The binder covers a patch of UPF0538 protein C2orf76 homolog isoform X1, from Elasmobranchii, made of one face of a helix, the loops on either side and a little of a strand. The helix offers aromatic side chains among polar and acidic ones. The binder is a nanobody, and each chain is numbered sequentially. All structures and effects described here come from computation, not from experiment.

Target sequence: MSSEKITVTVRLVRSFEHRNFKPVVYHDVNVNQSVKEFLSFLQNDVSSKPGLPPPFRKHTYDTLKIIHQAHGAKTNDLVVSLDNDDQLILKETSTLKEAGVAHETEMAYFKKEDYETYKTNPVVIW

Starting nanobody: QVQLQESGGGLVQAGGSLRLSCAASGSISSIAGMGWYRQAPGKQREFVAISFKTGDMYAGSVKGRFTISRDNAKNTVYLQMNSLEPEDTAVYYCNVIEGDRSYWGQGTQVTVSA

Modelled complex:
Amino acid sequence: MSSEKITVTVRLVRSFEHRNFKPVVYHDVNVNQSVKEFLSFLQNDVSSKPGLPPPFRKHTYDTLKIIHQAHGAKTNDLVVSLDNDDQLILKETSTLKEAGVAHETEMAYFKKEDYETYKTNPVVIW
Amino acid sequence: QVQLQESGGGLVQAGGSLRLSCAASGSISSIAGMGWYRQAPGKQREFVAISFKTGDMYAGSVKGRFTISRDNAKNTVYLQMNSLEPEDTAVYYCNVIEGDRSYWGQGTQVTVSA
């Protein structure tokens, strides 16, 4: 597989506590692309993506966090780890490669406000 | 605030080629991406290709057949479509991402006959 073109999975998180998420796969992503540009693309694409239920298309997402890198973390979180934000949240000023995104990387895409609220009381509702 | 003019659509036989263009004008400050979506009759709009400053993205179904390019001096994006197939028949919409805003053209019809 090409070192410049990768496949990634973006897990759209509508709710952390209810575990409302849906994965979307993106192929042929240039790893040298800036995070800012990739975020802009996702916002544009998800709002019109065929096959996504309306609540996922209408929900606001603004933040990407890597869920899994070669060494998976064990946590009680069923959607995304609440740890290591400094390392795993993608910074708009970097490229995907610099942010640690590689072939088959999974990333959570969510509203930062929702994530911060969940962190203060991380109770999962079954 | 940003106006888009598409051109280059038309009727072509399978195996043929077309080149689409889309010029952006108006109040342009920071174009992040310029690209194309398409909508076939009875289907939802789907991604085709987009060009960013640091790279291009393509839908799997058009990879290797379509090439996106930009002329930054003219704020114009092009889509070279080769080896066209009947399933490429659709209205092709220009898409421009500027900051947090998304702009769409009126569309240009591409029809590929068997």
């Amino acid at each position: 597989m090409s070192s410049e073109k990768i496949t990634v999975t973006v897990r759209l998180v509508r709710s952390f506590e209810h575990r409302n998420f849906k994965p979307v796969v993106y192929h042929d992503v240039n790893v040298n692309q800036s995070v800012k540009e990739f975020l802009s693309f996702l916002q544009n694409d998800v709002s019109s993506k065929p096959g996504l239920p309306p609540p996922f298309r209408k929900h606001t997402y603004d933040t990407l966090k890597i869920i899994h890198q070669a060494h998976g973390a064990k946590t009680n979180d069923l959607v995304v780890s609440l740890d290591n934000d400094d390392q795993l949240i993608l910074k708009e000023t970097s490229t995907l490669k610099e942010a640690g995104v590689a072939h088959e990387t999974e990333m959570a895409y969510f509203k930062k406000e929702d994530y911060e609220t969940y962190k203060t009381n991380p109770v999962v509702i079954w | 605030q940003v106006q888009l003019q598409e051109s280059g659509g038309g009727l072509v036989q399978a195996g043929g080629s077309l080149r689409l263009s889309c010029a952006a004008s108006g109040s342009i400050s920071s174009i992040a991406g310029m690209g194309w979506y398409r909508q076939a009759p009875g289907k939802q709009r789907e991604f085709v290709a987009i060009s960013f400053k640091t790279g291009d993205m393509y839908a799997g179904s058009v990879k290797g057949r379509f090439t996106i390019s930009r002329d930054n001096a003219k704020n114009t994006v092009y889509l070279q479509m080769n080896s066209l197939e009947p399933e490429d028949t659709a209205v092709y919409y220009c898409n421009v991402i500027e900051g947090d805003r998304s702009y769409w053209g009126q569309g240009t019809q591409v029809t590929v006959s068997a």

At the start, the nanobody's F47, I50, F52 and M57 gather around target F41. CDR2 hydrogen-bonds to target E37, while framework Y37 and the CDR3 residues N95 and S102 hydrogen-bond to target N44. Mutations are always in the nanobody, and each design is compared with its parent, the best design so far.

The first design combines T54K and D100R. T54 lies against target Q33 and E37, hydrogen-bonding to E37 and the S34 backbone, while D100 has no lasting contact. By the model, this design is far less likely to bind. It finds no reliable placement, perhaps because this parent depends on the threonine's hydrogen bonds.

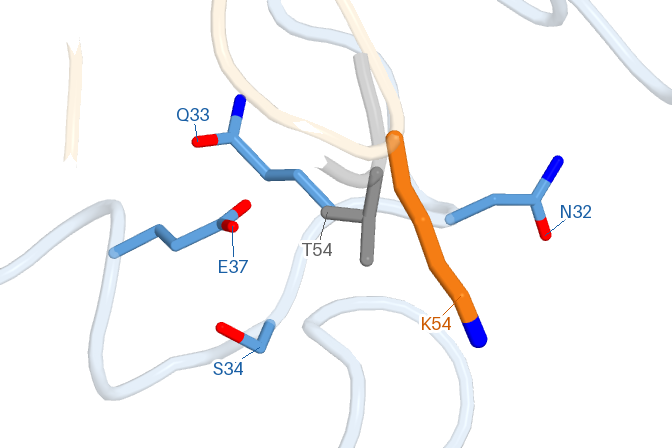
T54K near target Q33, S34 and E37, with the old side chain gray, the new one orange and target residues blue. These views use one predicted model apiece and draw its polar contacts as dashes; the discussion ignores those that don't recur across predictions.

Next come Y58F and I97Y. Y58 grazes target H27 and D28, and I97 rests on target S40 and N44 in the helix. Predicted binding becomes much less likely, and the complex is poorly defined. Tyrosine may be too bulky against the helix, though the two mutations cannot be separated.

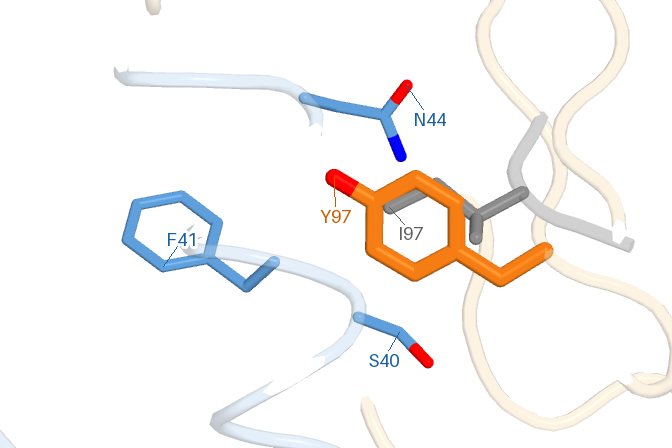
I97Y beside target S40, F41 and N44.

Another design makes K53I, I97N, E98V and D100I. The K53 backbone bonds to target E37, I97 sits on the helix, and E98 and D100 have no regular partners. The model rates it far less likely to bind and cannot place it with confidence. Losing the nonpolar contact at 97 is one possible cause.

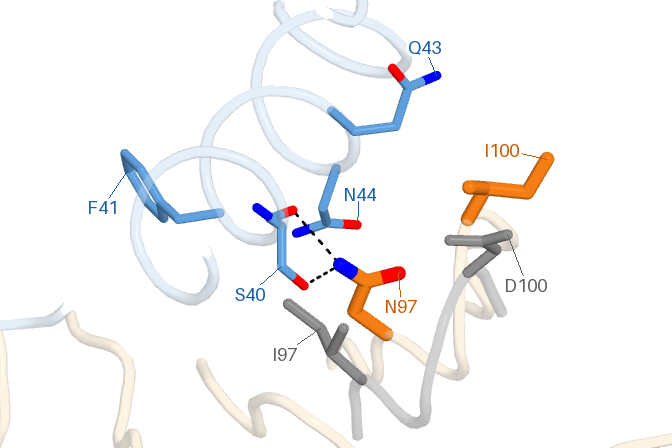
I97N and D100I with target S40, F41, Q43 and N44.

T54H and I97L alter the threonine bonded to target E37 and the isoleucine on target S40 and N44. The design is about as likely to bind as its parent, by the model, and is not kept. Histidine still meets target Q33 and bonds to E37, though the S34 bond goes, and leucine covers the same residues as isoleucine. Both appear to be adequate stand-ins.

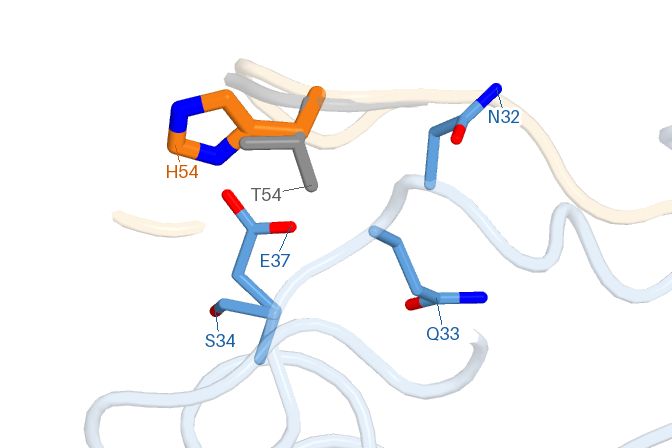
T54H among target N32, Q33, S34 and E37.

Now take D56W, M57L, Y58F and D100L. D56 skims target K5, D28 and N30, M57 lies on target F38 and F41, and Y58 and D100 make little or no contact. Binding is much less likely in the model. No dependable arrangement emerges; branched leucine may fit the aromatic pair less well than flexible methionine.

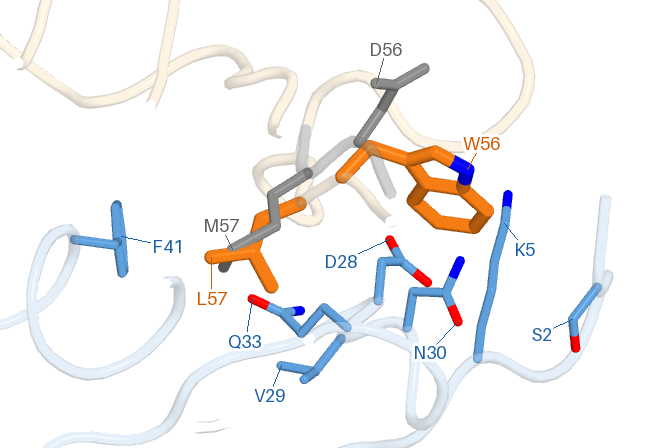
M57L and D56W with target K5, D28, N30 and F41.

G55E, D56E, I97V and G99D span CDR2 and CDR3. G55 and D56 lightly touch the loop around target N30, I97 rests on the helix, and G99 brushes target S40. This design is predicted to be far less likely to bind. Its position is uncertain, but added negative charge near an acidic surface and the loss of two glycines are both plausible costs.

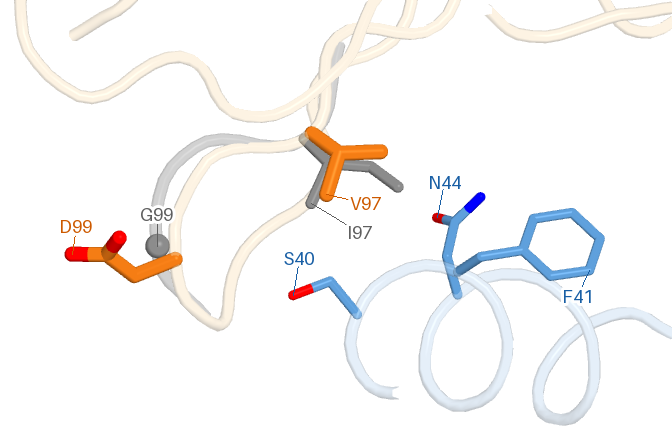
I97V and G99D, laid onto the parent's pose, near target S40, F41 and N44.

Consider D56W with G99T. D56 has only glancing contact with target K5, D28 and N30, as G99 does with target S40. By the model, the pair is far more likely to bind, and it becomes the parent. W56 lies against all three of those residues near it, and its backbone bonds to target Q33 and the N30 backbone. Nanobody Y58 gains a backbone-to-backbone bond with target D28 and M57 reaches target V29, while T54 loses its backbone bond to target E37. Since T99 remains peripheral, the likelier explanation is that the broad indole settles CDR2 along the target loop, although neither mutation is tested alone.

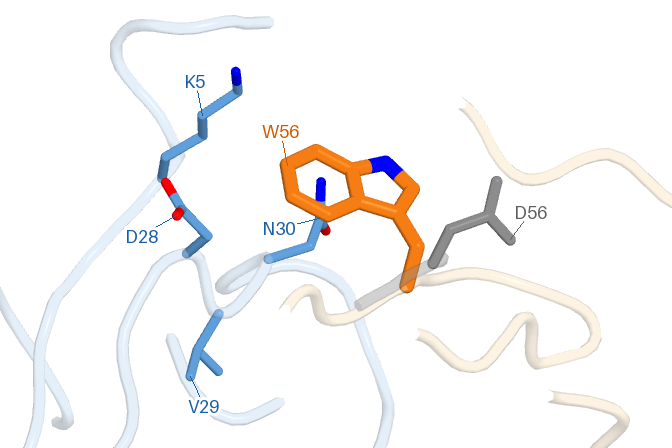
D56W beside target K5, D28, V29 and N30.

On this parent, I50T and W56F change a contact with target F41 and the ring lying on target K5, D28 and N30. The computed chance of binding drops sharply, with no well-defined complex. Threonine offers F41 less nonpolar surface, and phenylalanine offers the loop a smaller ring; either could matter.

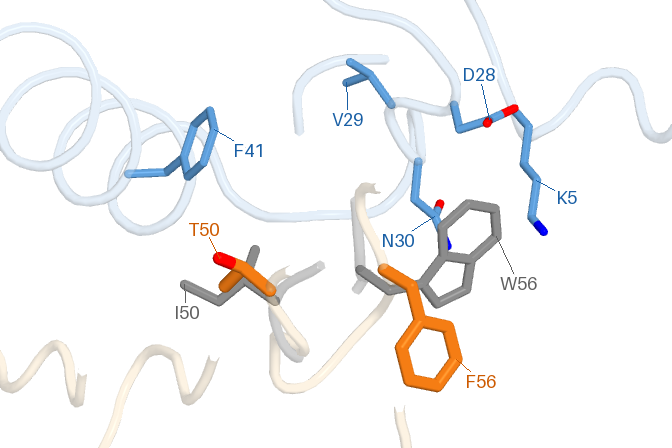
W56F and I50T with target K5, D28, N30 and F41.

G55S and M57P flank the tryptophan. G55 skirts target N30, Q33 and E37, and M57 nestles among target Y26, V29, F38 and F41. The model finds binding far less likely and gives no trustworthy placement. Proline lacks methionine's reach and may distort the backbone that pairs with the target loop.

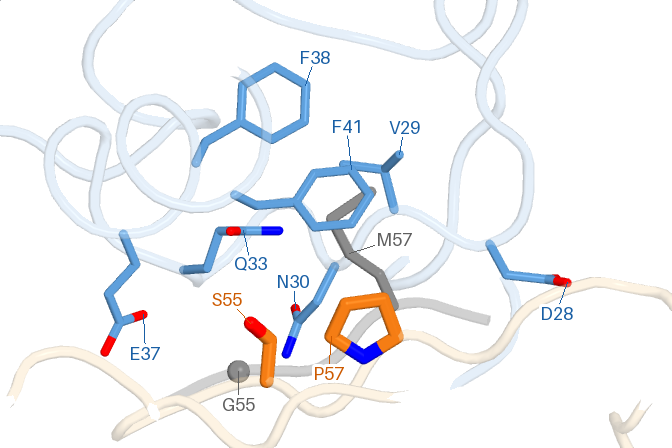
M57P and G55S near target V29, N30, F38 and F41.

M57I and Y58T replace that same methionine and the tyrosine lying on target D28. The result is much less likely to bind, by the model. I57 keeps target F38 and F41 and adds Q33, but loses Y26 and V29. T58 still touches target D28 without the backbone bond, while T54 regains its backbone bond to target E37. The two beta-branched residues seem to loosen the fit along the loop.

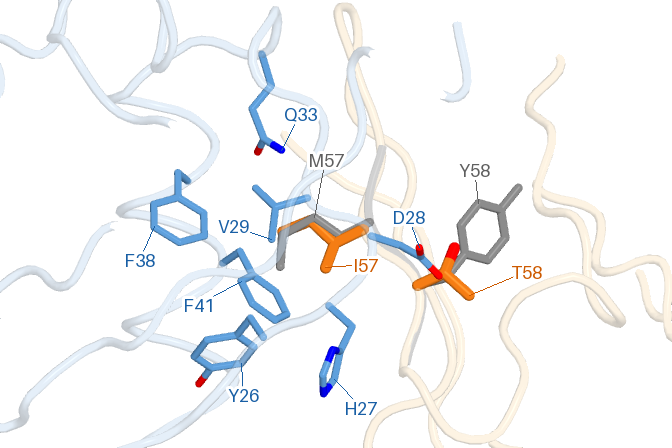
M57I and Y58T with target Y26, D28, V29, F38 and F41.

The next design carries I50V, F52A, K53E and S102K. I50 and F52 share target F41, with F52 also on Q33 and E37; the K53 backbone bonds to target E37, and S102 to target N44. Modelled binding is far less likely. No clear binding mode remains, plausibly because nonpolar cover shrinks just as a short hydrogen-bonding side chain is replaced.

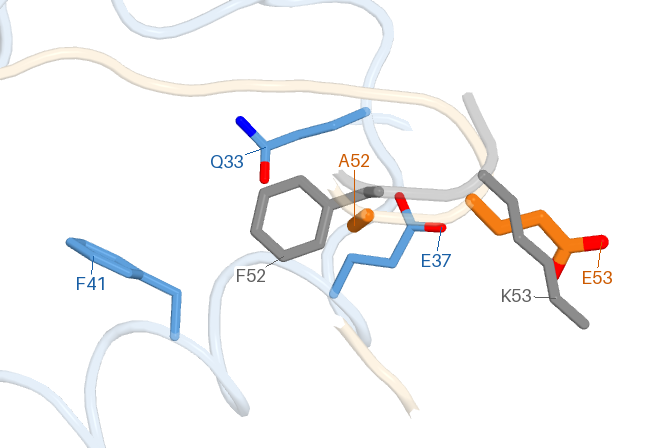
F52A and K53E beside target Q33, E37 and F41.

F52A and K53F shift an aromatic ring along by one position, from its place on target Q33, E37 and F41 to the residue whose backbone bonds to E37. The prediction is that binding becomes much less likely. The complex is unresolved, suggesting that a ring at 53 cannot substitute for one at 52.

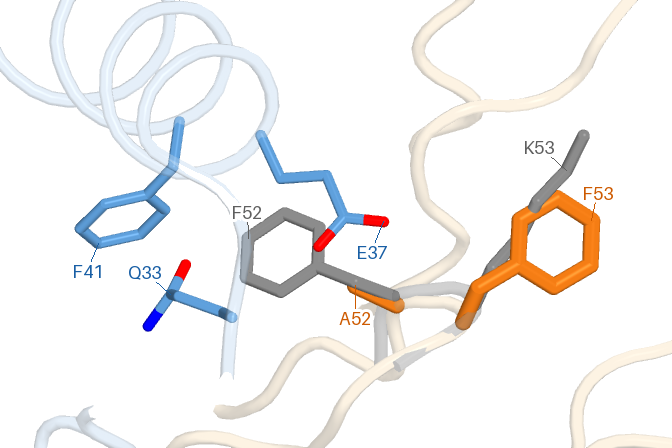
F52A and K53F beside target Q33, E37 and F41.

T54H and N95L change the hydrogen-bond partners of target E37 and N44, respectively. This design is less likely to bind, by the model. Both new side chains make only faint contact, and nanobody Y37 also loses its bond to target N44. Leucine's side chain cannot hydrogen-bond, so damage to that polar network is a likely cause, though H54 may contribute.

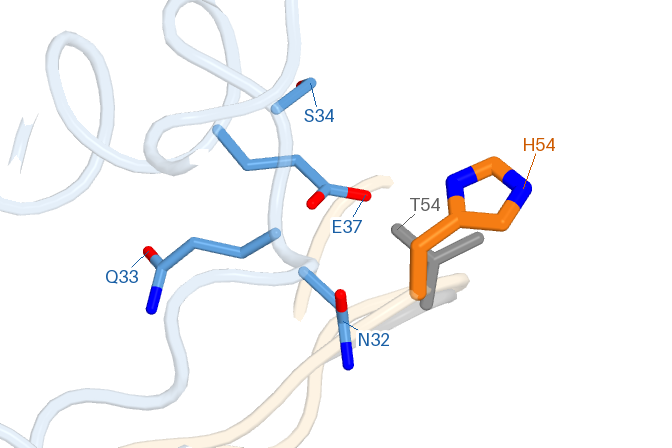
T54H near target N32, Q33, S34 and E37.

Now combine I31S, K53E, T54K and D100R. K53 bonds to target E37 through its backbone and T54 through its side chain, while I31 in CDR1 and D100 have no consistent contact. The model judges this design more likely to bind, and all four mutations pass into the new parent. The contacts do not explain the gain: S31 grazes target E37, K54 grazes target N30, N32 and Q33, R100 finds no stable partner, and E53 puts a like charge near target E37. Notice that T54K and D100R fared badly in the starting nanobody, so their effect appears to depend on the surrounding sequence.

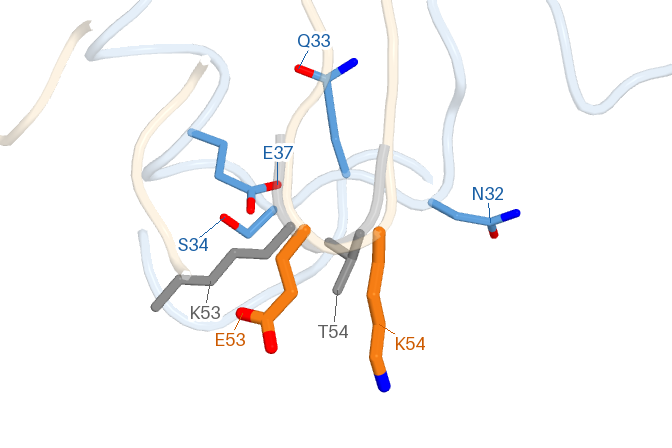
T54K and K53E with target N32, Q33, S34 and E37.

I50L, E53D, A59T and I97V follow. I50 lies on target F41, E53 is near target E37, A59 brushes target D28, and I97 covers target S40, F41 and N44. Together they make binding far less likely in the model. L50 keeps its contact and D53 and T59 touch only lightly, but V97 no longer reaches target F41. A poorer fit around that ring may be responsible.

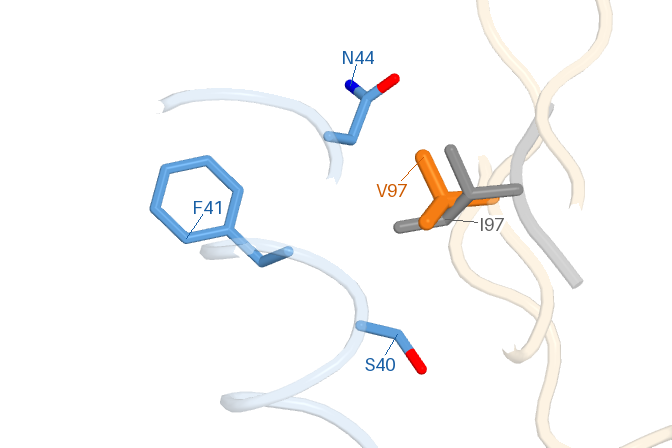
I97V beside target S40, F41 and N44.

F52L and K54Q exchange the ring on target Q33 and E37 and the lysine at the edge of the target loop. Predicted binding is much less likely, and the nanobody has no settled position. Leucine may be unable to supply the flat surface that phenylalanine lays across those side chains.

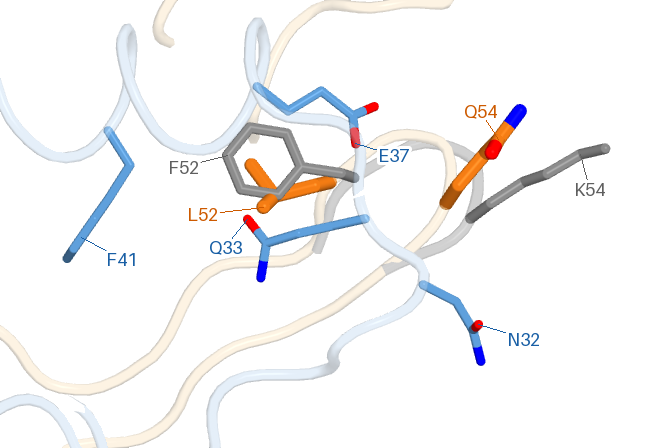
F52L and K54Q near target N32, Q33, E37 and F41.

In G55Q with S102N, the old glycine just reaches target N30 and Q33, and the serine bonds to target N44. By the model, the design is far less likely to bind. With no reliable structure the cause is open: the CDR2 turn may need glycine, or asparagine may upset the bonding around target N44.

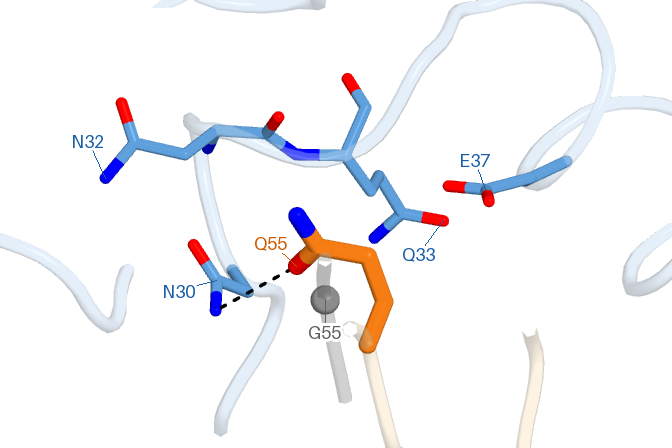
G55Q among target N30, N32, Q33 and E37.

I50V, F52L, Y58M and I97M bring in different nonpolar shapes. I50 contacts target F41, F52 target Q33 and E37, Y58 target D28, and I97 target S40, F41 and N44. The model makes binding far less likely and yields no convincing complex. Hydrophobic character alone seems insufficient across these positions.

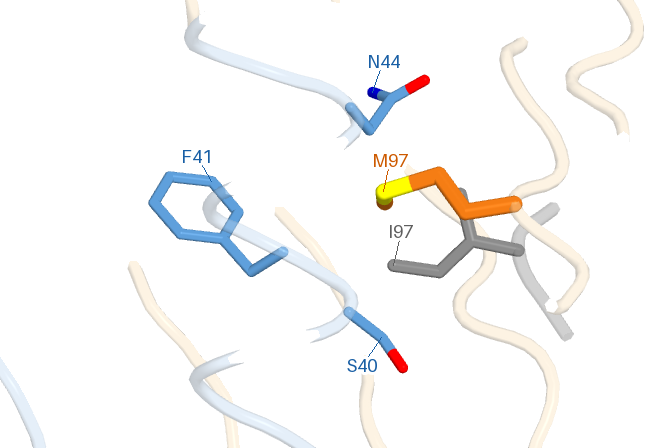
I97M beside target S40, F41 and N44.

The best design overall carries I31S, K53E, T54K, D56W, G99T and D100R. It has a confidently modelled interface and is predicted to be far more likely to bind than the starting nanobody.

Its sequence: QVQLQESGGGLVQAGGSLRLSCAASGSISSSAGMGWYRQAPGKQREFVAISFEKGWMYAGSVKGRFTISRDNAKNTVYLQMNSLEPEDTAVYYCNVIETRRSYWGQGTQVTVSA

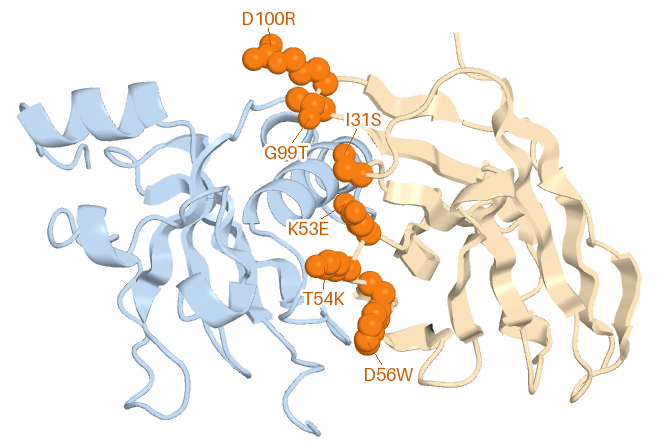
The whole final complex, with the target pale blue, the nanobody pale orange and side chains that differ from the start as orange spheres.

Against this target, the predictions favor a binder that holds both the helix and the loop before it. On the helix, they favor closely fitted nonpolar side chains around target F41, supplied by nanobody F47, I50, M57 and I97, with leucine apparently tolerated at 97. An aromatic ring at nanobody position 52 covers target Q33 and E37, and the polar side chains of nanobody Y37, N95 and S102 bond to target N44. Along the loop, the favored nanobody stretch is W56, M57 and Y58: a large ring, a long flexible side chain, and backbone bonds to target N30 and D28.

Nanobody positions 53, 54 and 100 can vary in the right context. The predictions argue against shrinking F52, putting branched residues or proline at 57, or removing the partners of target N44, and every design that replaces G55 fares poorly. Because the mutations come in groups, these preferences are firmer for each patch than for any single residue.